# Antibody changes at the surface of MarR

The target is the multiple antibiotic resistance protein MarR from Stappiaceae.

Target sequence: MTGNLKDRHFPDVMECWARLQRSSGAVLSRVEVRLKAEGFPPLGWYDVLLELRRADGVGLRPVDIEKRMLLAQYNVSRLIERLVGASYVDKRRAPDDGRGVMIFLRPEGEALLERMWPVYREAVETEFAAHLDDEEAETLWKLLGKLLP

Starting antibody (heavy chain HC, light chain LC, each numbered sequentially): VH: DVQLQESGPSLVKPSQTLSLTCSVTGDSVGEKKWSWIRKFPGNRLEYMGYVAPFGLILYNPSLKSRISITRDTSKNQYYLDLNSVTTEDTATYYCANGSLEYWGQGTLVTVSA VL: DIVLTQSPATLSVTPGNSVSLSCRASQSIDTYLHWYQQKSHESPRLLIKFADELESGIPSRFSGSGSGTDFTLSINSVETEDFGMYFCQQSKTKLYTFGGGTKLEIK

This is the structural model for those sequences.
């Protein structure tokens, strides 16, 4: 018996790749729209502030912030300059590198995180989680995990 | 370079509202934190409050509900309103950026009958 | 509120001598302490930020030290243009507070 139909891939791996890119971009765009509608900055601001909070007051070098960020497509140096200007973070001289800088979360930045979280959570629930049941979400989580180092 | 300049009345009667304007050049009022500070006779400095992007404000609790700080991004200005003033509000008023690195020249406001 | 206590209130010095000014915080502010100079009829001028970072354009005879609650501004070889008021300010909290000042005057 010739298994020509058995030899077909379903779905095509290139189509899966394209869908991953398109769905990620589309969901991110809709979440960003919801944040902007509430007068909040883009998620890149939240991403930096959250990583600084996770550092628990120790501070992070810009390169370490970049390594930790969820959203890889932001220019971290420019984003940090905007955060300093808004006084959500402090930029200080690095103690072990006289030319380097360390970035610290300010109380104002903590307050911004607290205000953004309910809106961000609801946006992710609506634009992402509501499309999946618990089993589908767990499966997706496991499958995407195989792609990460 | 960033420049700040205070403007407004130099004399205000008790119970009235003190209103000052800070005009900013060389930087964005809408994208950064901006401050008001005052210096009393006798050289005591008091941080009054700030306005910052994305709806963050701070008012010194010592001013209770008398203070309001607002901004107009189209004019690149921000404002201080202090209502129900008394002679104890006589001070030199300064605007400054968020890190207090750049200050206006200051304006003396006298509260007297 | 974090209270900053500066001492002495007045310091008389002959030009050429060195001085130290003290600022003490009512609770730990880590290194979130800044120093300002204010001369008569001028606005405050930032000298030192974060306890020990010299601001651009400030002469190297100025230096700062300390952490926690005890901070010092040092002026090596005081010059005539250095006379005036000196204030410390903390930025550890959202509500900034200032010290009462030290007047540096010619002896």
């Amino acid at each position: 018996m010739t298994g020509n139909l058995k030899d077909r891939h379903f779905p095509d791996v290139m189509e899966c790749w394209a869908r991953l890119q398109r769905s990620s971009g589309a969901v991110l765009s809709r979440v960003e729209v919801r944040l902007k509608a509430e007068g909040f900055p883009p998620l890149g601001w939240y991403d930096v502030l959250l990583e600084l909070r996770r550092a628990d007051g120790v501070g992070l070098r810009p390169v370490d912030i970049e390594k930790r960020m969820l959203l890889a497509q932001y220019n971290v140096s420019r984003l940090i300059e905007r955060l300093v200007g808004a006084s959500y973070v402090d930029k200080r001289r690095a103690p072990d590198d006289g030319r380097g800088v360390m970035i610290f979360l300010r109380p104002e930045g903590e307050a911004l995180l607290e205000r953004m979280w309910p809106v961000y959570r609801e946006a992710v629930e609506t634009e992402f989680a509501a499309h999946l049941d618990d089993e589908e979400a767990e499966t997706l989580w496991k499958l995407l995990g195989k792609l990460l180092p | 370079d960033v420049q700040l300049q205070e403007s407004g009345p130099s004399l205000v009667k008790p119970s009235q509202t003190l209103s000052l304007t800070c005009s900013v050049t060389g930087d964005s009022v809408g994208e950064k934190k901006w401050s008001w500070i005052r210096k009393f006779p006798g050289n005591r400095l008091e941080y009054m409050g700030y306005v910052a992007p994305f709806g963050l404000i701070l008012y010194n609790p010592s001013l209770k509900s008398r203070i309001s700080i607002t901004r107009d991004t189209s004019k690149n200005q921000y404002y201080l309103d202090l209502n129900s003033v008394t002679t104890e509000d006589t001070a030199t008023y300064y605007c400054a950026n968020g890190s207090l690195e750049y200050w206006g020249q200051g304006t003396l406001v006298t509260v007297s009958a | 509120d974090i209270v900053l206590t500066q001492s002495p209130a007045t310091l008389s010095v002959t030009p050429g001598n060195s001085v130290s000014l003290s600022c003490r915080a009512s609770q730990s502010i880590d290194t979130y302490l800044h120093w300002y100079q204010q001369k008569s009829h001028e606005s405050p001028r930032l000298l030192i930020k974060f306890a020990d970072e010299l601001e651009s354009g400030i002469p190297s005879r100025f230096s700062g030290s300390g952490s926690g609650t005890d901070f010092t501004l040092s002026i090596n070889s005081v010059e005539t243009e250095d006379f005036g008021m000196y204030f410390c300010q903390q930025s550890k909290t959202k509500l900034y507070t200032f010290g009462g000042g030290t007047k540096l005057e010619i002896k």

All structures and binding changes here are computed predictions, not experimental observations.

## The heavy and light chain loops

Q: What happens with HC Lys33 to Gln and HC Tyr50 to Phe?

A: This candidate comes out ahead in the prediction and becomes the working design. Gln33, in CDR-H1, keeps the backbone hydrogen bond to target Gly85, and Phe50, in CDR-H2, still rests on target Glu108. The salt bridge and hydrogen bond to Glu108 disappear, but removing a positive charge near target Arg106 may outweigh that.

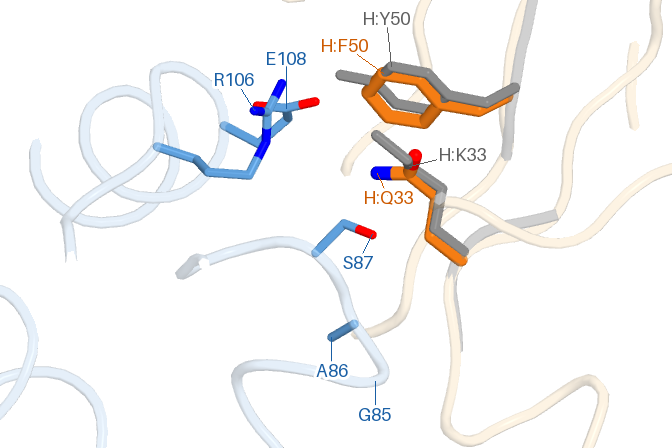
HC Lys33 to Gln and Tyr50 to Phe near target Gly85, Arg106 and Glu108, with old side chains gray, new ones orange and target residues blue. Each close-up shows one of several predicted models, with close polar atoms joined by dashes; the discussion ignores those that don't recur across predictions.

Q: What about HC Phe54 to His with HC Gly55 to Asn?

A: The ranking hardly moves, so neither is kept. His54, in CDR-H2, preserves the packing on target Phe40, Pro41 and Trp45 and adds a hydrogen bond to target Tyr88. Asn55 only grazes the target. Another flat ring seems acceptable here.

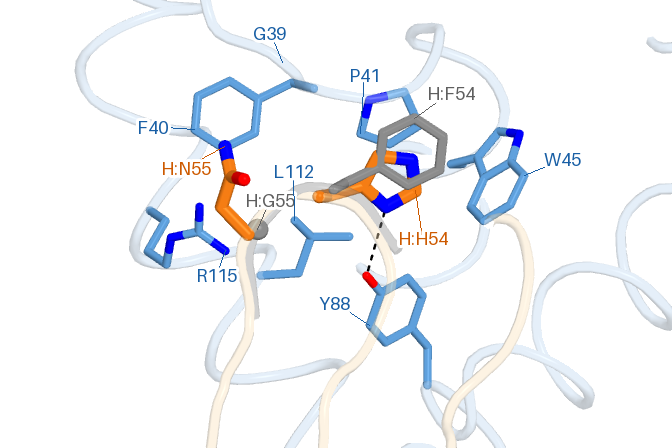
HC Phe54 to His and Gly55 to Asn near target Phe40, Pro41, Trp45 and Tyr88.

Q: How do LC Phe50 to Ile and LC Asp52 to Gly fare?

A: The modelled interaction gets much weaker. In CDR-L2, Phe50 lies against target Asp90 and Arg92, whereas Ile only brushes Arg92. Gly52 forfeits the salt bridge to target Arg93, and LC Glu53 loses that arginine too, probably loosening the hold on this strand.

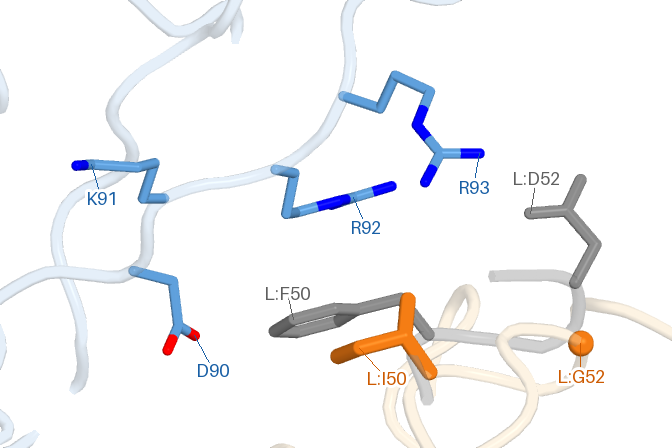
LC Phe50 to Ile and Asp52 to Gly beside target Asp90, Arg92 and Arg93.

Q: What follows from HC Lys32 to Asn and HC Ser99 to Glu?

A: The candidate ranks far worse. Asn32 packs on target Gly85 as Lys did, and Glu99, in CDR-H3, makes little contact. New polar bonds form elsewhere while packing on target Pro107 and Glu108 is lost, so the contacts offer no clear explanation.

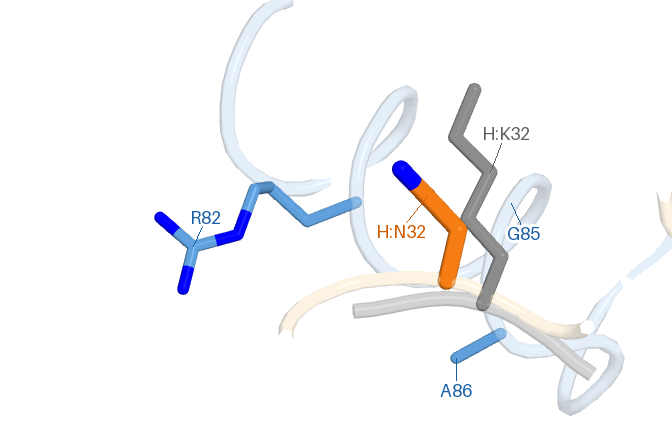
HC Lys32 to Asn near target Arg82, Gly85 and Ala86.

Q: What do HC Gly98 to Leu and LC Ser91 to Phe do?

A: The calculation strongly disfavors them. Leu98 adds packing on target Ser87 and Glu108, and Phe91, in CDR-L3, on target Arg106. However, HC Gln33 loses its backbone bond to target Gly85 and HC Pro53 leaves target Ala86, suggesting that the bulk displaces neighboring loops.

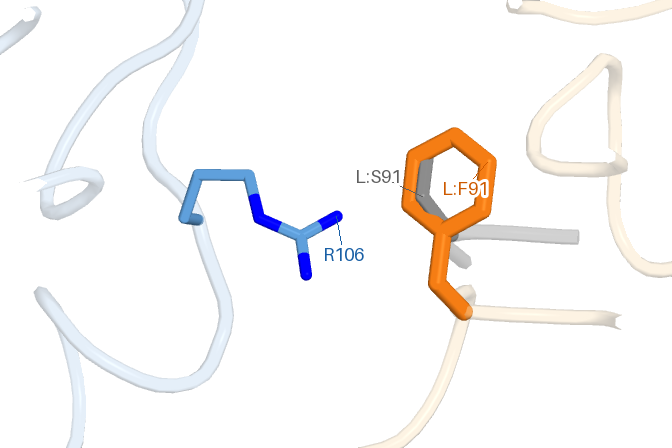
LC Ser91 to Phe beside target Arg106.

## Around the target's Tyr88 and Glu108

Q: How does HC Ala52 to Thr with HC Leu56 to Asn compare?

A: It comes out behind in the prediction. Thr52, like Ala, scarcely meets the target. Asn56 trades packing on target Tyr88 and Glu108 for hydrogen bonds to the Glu108 backbone and target Arg115, which may not repay the cost of shedding water.

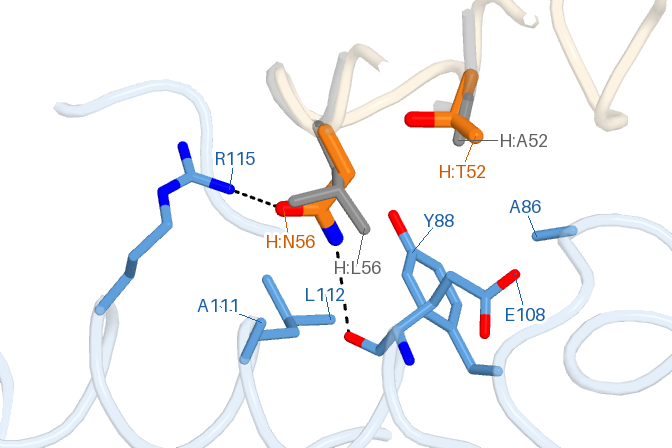
HC Leu56 to Asn and Ala52 to Thr near target Tyr88, Glu108 and Arg115.

Q: And HC Phe50 to Ile with LC Asp52 to Asn?

A: The predicted effect is strongly negative. Ile50 no longer reaches target Glu108, and neutral Asn52 loses the salt bridge to target Arg93. Either loss could be responsible.

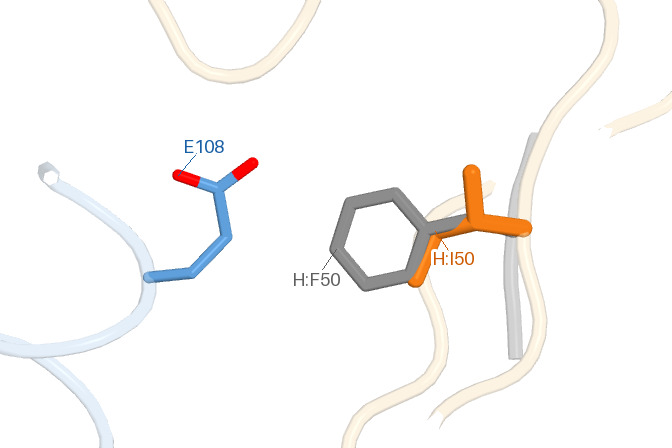
HC Phe50 to Ile beside target Glu108.

Q: Where do HC Glu31 to Arg and HC Gln33 to Phe rank?

A: They rank far worse than the working design. Phe33 packs on target Ser87, Tyr88 and Glu108 but gives up the Gly85 backbone bond. Arg31 makes little contact, yet reverses a charge near target Arg82, where it may be repelled.

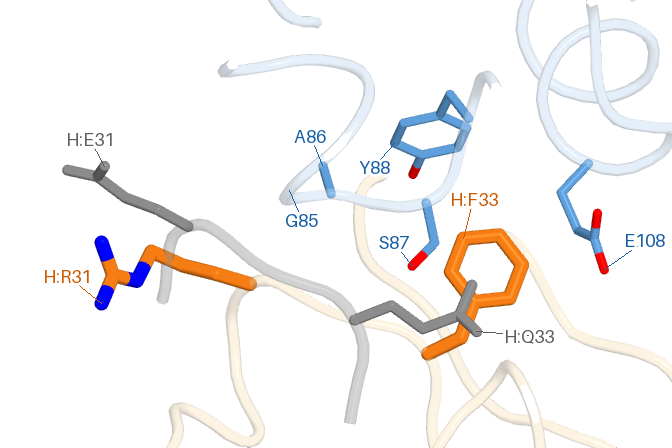
HC Gln33 to Phe and Glu31 to Arg near target Gly85, Ser87, Tyr88 and Glu108.

## The target's Asp90 strand and Phe40 patch

Q: What comes of LC Ser91 to Arg and LC Tyr96 to Ala?

A: The modelled interaction gets stronger, and both changes join the working design. Arg91 keeps the backbone bond to target Arg106 and adds a salt bridge to target Asp90 and a hydrogen bond to target Ser87, plausibly offsetting its like charge with Arg106. Tyr96 made little contact, and Ala may free up room. LC Thr93 also gains a backbone bond to Arg106.

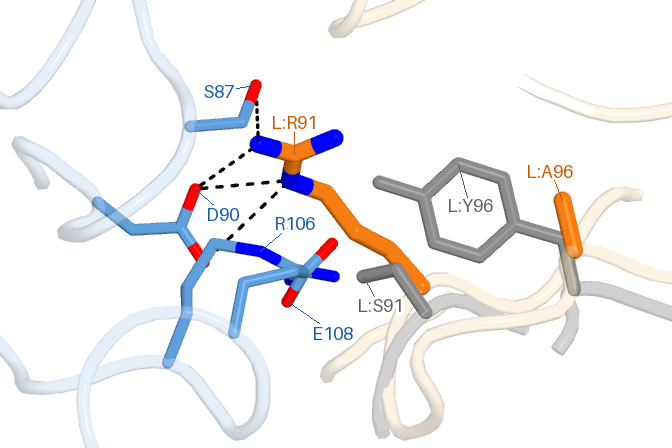
LC Ser91 to Arg and Tyr96 to Ala among target Ser87, Asp90, Arg106 and Glu108.

Q: What about HC Gln33 to Phe with LC Phe50 to Gln?

A: The calculation disfavors this pair. Phe33 retains Gln's contacts this time, but Gln50 gives up the packing on target Asp90 and Arg92. LC Arg91 also shifts its salt bridge from Asp90 to target Glu108, making the light chain change the likelier cause.

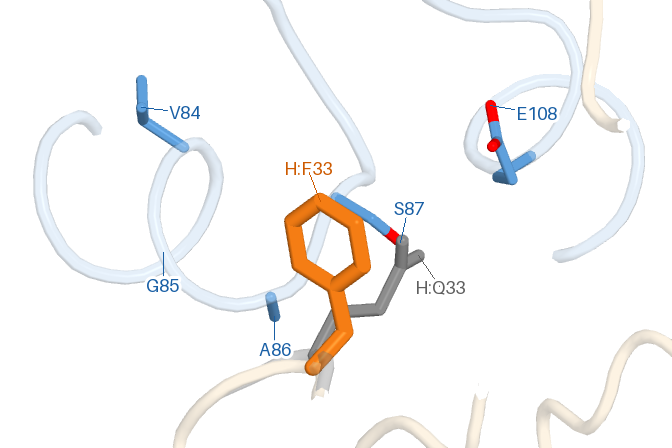
HC Gln33 to Phe near target Gly85, Ala86 and Ser87.

Q: How do HC Phe54 to Tyr and LC Thr31 to Gln perform?

A: The predicted effect is about neutral, and the working design stays. Tyr54 covers target Phe40, Pro41 and Trp45 as Phe does, while Gln31, in CDR-L1, preserves the hydrogen bond to target Arg92.

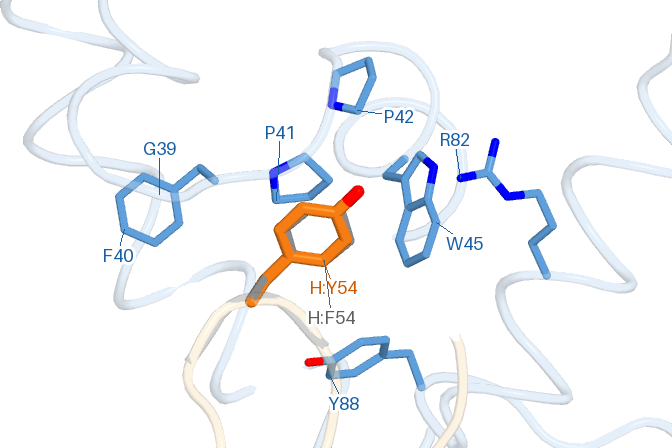
HC Phe54 to Tyr against target Phe40, Pro41 and Trp45.

Q: What results from HC Phe54 to Ile and LC Tyr32 to Trp?

A: The candidate ranks worse. Ile54 reaches target Leu112 but loses Trp45, perhaps because a branched chain fits less well than a ring. Trp32 packs more closely than Tyr on target Asp90, Arg92 and Phe104, though LC Arg91 loses its bond to target Ser87.

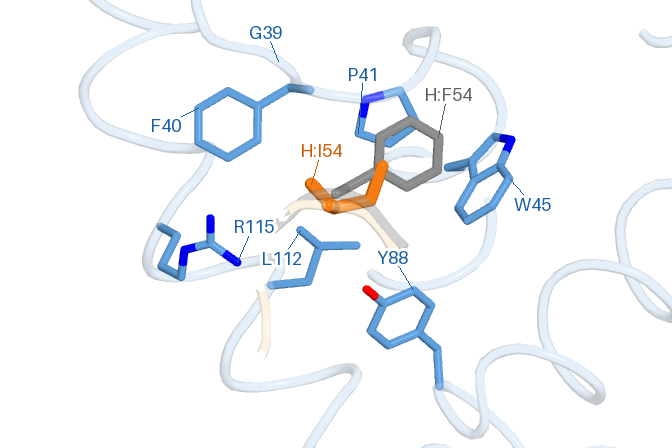
HC Phe54 to Ile near target Phe40, Pro41, Trp45 and Leu112.

Q: And HC Glu31 to Lys with HC Phe54 to Leu?

A: These come out far behind in the prediction. Leu54 touches target Pro41 and Leu112 but loses Phe40 and Trp45, and HC Pro53 drops its backbone bond to target Tyr88. Lys31 makes little contact, though its charge may be unwelcome near target Arg82.

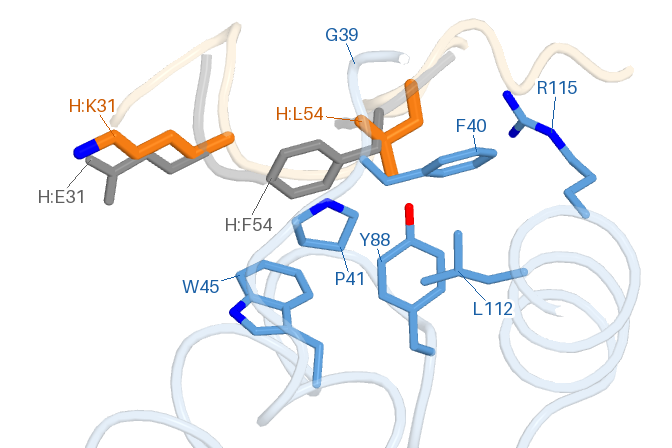
HC Phe54 to Leu and Glu31 to Lys, with target Phe40, Pro41, Trp45 and Leu112.

Q: What do LC Tyr32 to Thr and LC Arg91 to His bring?

A: The modelled interaction weakens. Thr32, like Tyr, makes only glancing contact. His91 hydrogen-bonds to target Arg106 and Glu108 but, being shorter and mostly neutral, does not replace the Asp90 salt bridge. LC Asp52 also loses target Arg93.

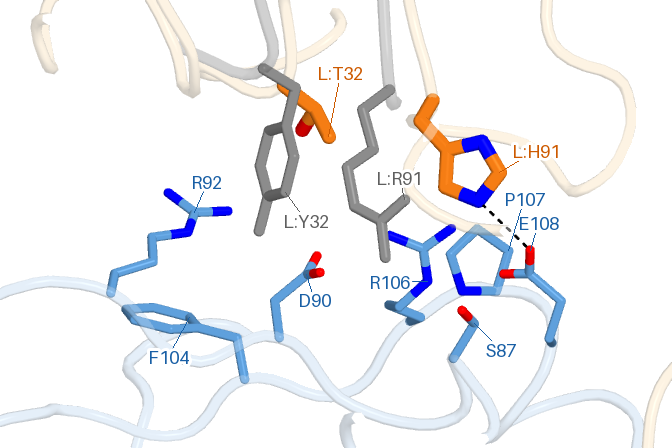
LC Arg91 to His and Tyr32 to Thr near target Asp90, Arg92, Arg106 and Glu108.

Q: How do HC Lys32 to Tyr and LC Phe50 to Asn rank?

A: They rank far worse. Tyr32 still packs on target Gly85. Asn50 keeps target Arg92 but loses Asp90, suggesting that a broad ring is needed to cover both. The LC Thr93 bond to target Arg106 also goes.

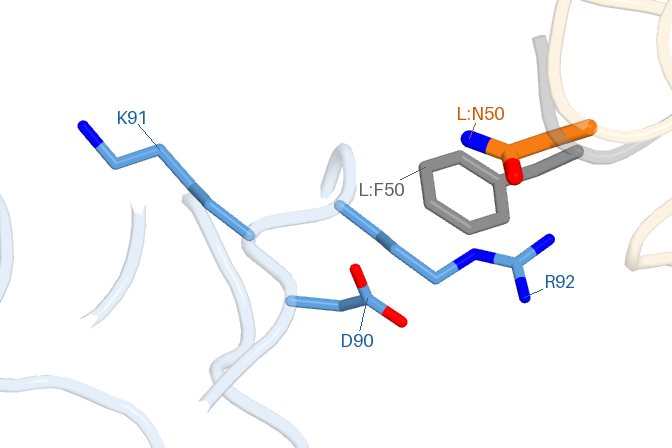
LC Phe50 to Asn beside target Asp90 and Arg92.

## CDR-H2 and the CDR3 loops

Q: What happens with HC Leu56 to Ser and HC Ser99 to Ala?

A: The calculation favors the pair, which is carried forward. Ser56 stays on target Tyr88 but leaves Glu108, while Ala99, like Ser, only skims target Ser87. HC Gln33 gains a hydrogen bond to Ser87, but that also appeared in poorer candidates, so the contacts do not clearly explain the gain.

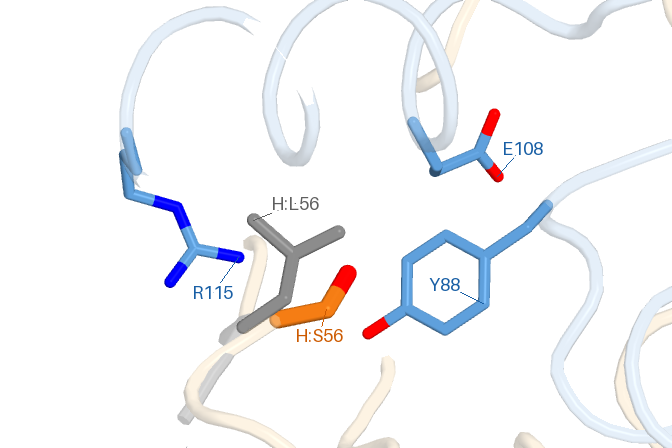
HC Leu56 to Ser near target Tyr88, Glu108 and Arg115.

Q: What about HC Phe54 to Leu with LC Thr93 to Asp?

A: The predicted effect is negative. Leu54 keeps target Phe40 but loses Pro41 and Trp45, and Asp93 gives up the backbone bond to target Arg106. Heavy chain packing on target Ala86 and Glu108 also slips.

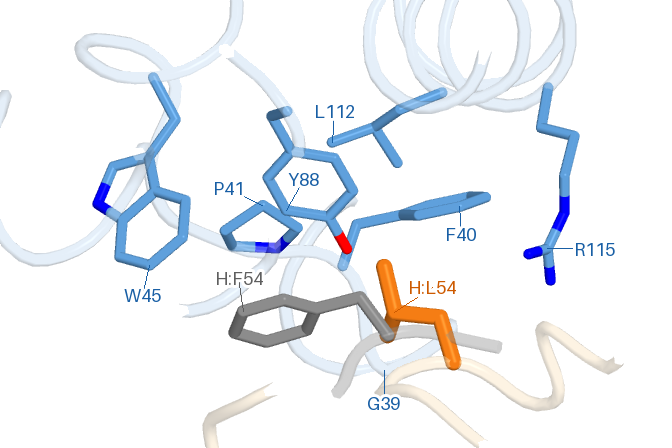
HC Phe54 to Leu near target Phe40, Pro41 and Trp45.

## What MarR wants from a binder

The best design carries HC Gln33, Phe50, Ser56 and Ala99 with LC Arg91 and Ala96. It ranks far better than the start, with a confidently predicted interface.

Final sequence: VH: DVQLQESGPSLVKPSQTLSLTCSVTGDSVGEKQWSWIRKFPGNRLEYMGFVAPFGSILYNPSLKSRISITRDTSKNQYYLDLNSVTTEDTATYYCANGALEYWGQGTLVTVSA VL: DIVLTQSPATLSVTPGNSVSLSCRASQSIDTYLHWYQQKSHESPRLLIKFADELESGIPSRFSGSGSGTDFTLSINSVETEDFGMYFCQQRKTKLATFGGGTKLEIK

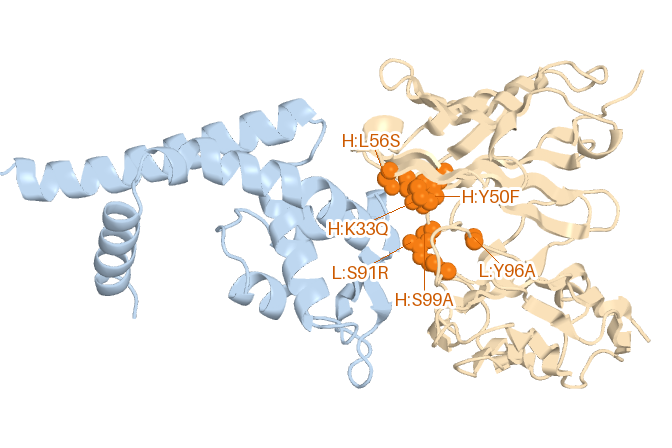
The final complex, with the target pale blue, the binder pale orange and side chains that differ from the start as orange spheres.

Because changes came in pairs, preferences at single positions are inferences. The predictions favor aromatic rings at HC 54 against target Phe40, Pro41 and Trp45, at LC 50 across target Asp90 and Arg92, and at HC 50 on target Glu108. They also favor Arg at LC 91 to pair with target Asp90, and neutral Gln at HC 33 with its backbone bonded to target Gly85.

Small side chains appear to suit HC 56, HC 99 and LC 96. HC Lys32, LC Thr93 and LC Asp52 seem worth keeping, although the Asp52 salt bridge is not among the final model's contacts.

The calculation disfavors candidates that replace those rings with aliphatic or amide side chains, put a positive charge at HC 31, or add bulk at HC 98 or 99. Extra contacts tend not to help the prediction when established ones are lost along the way.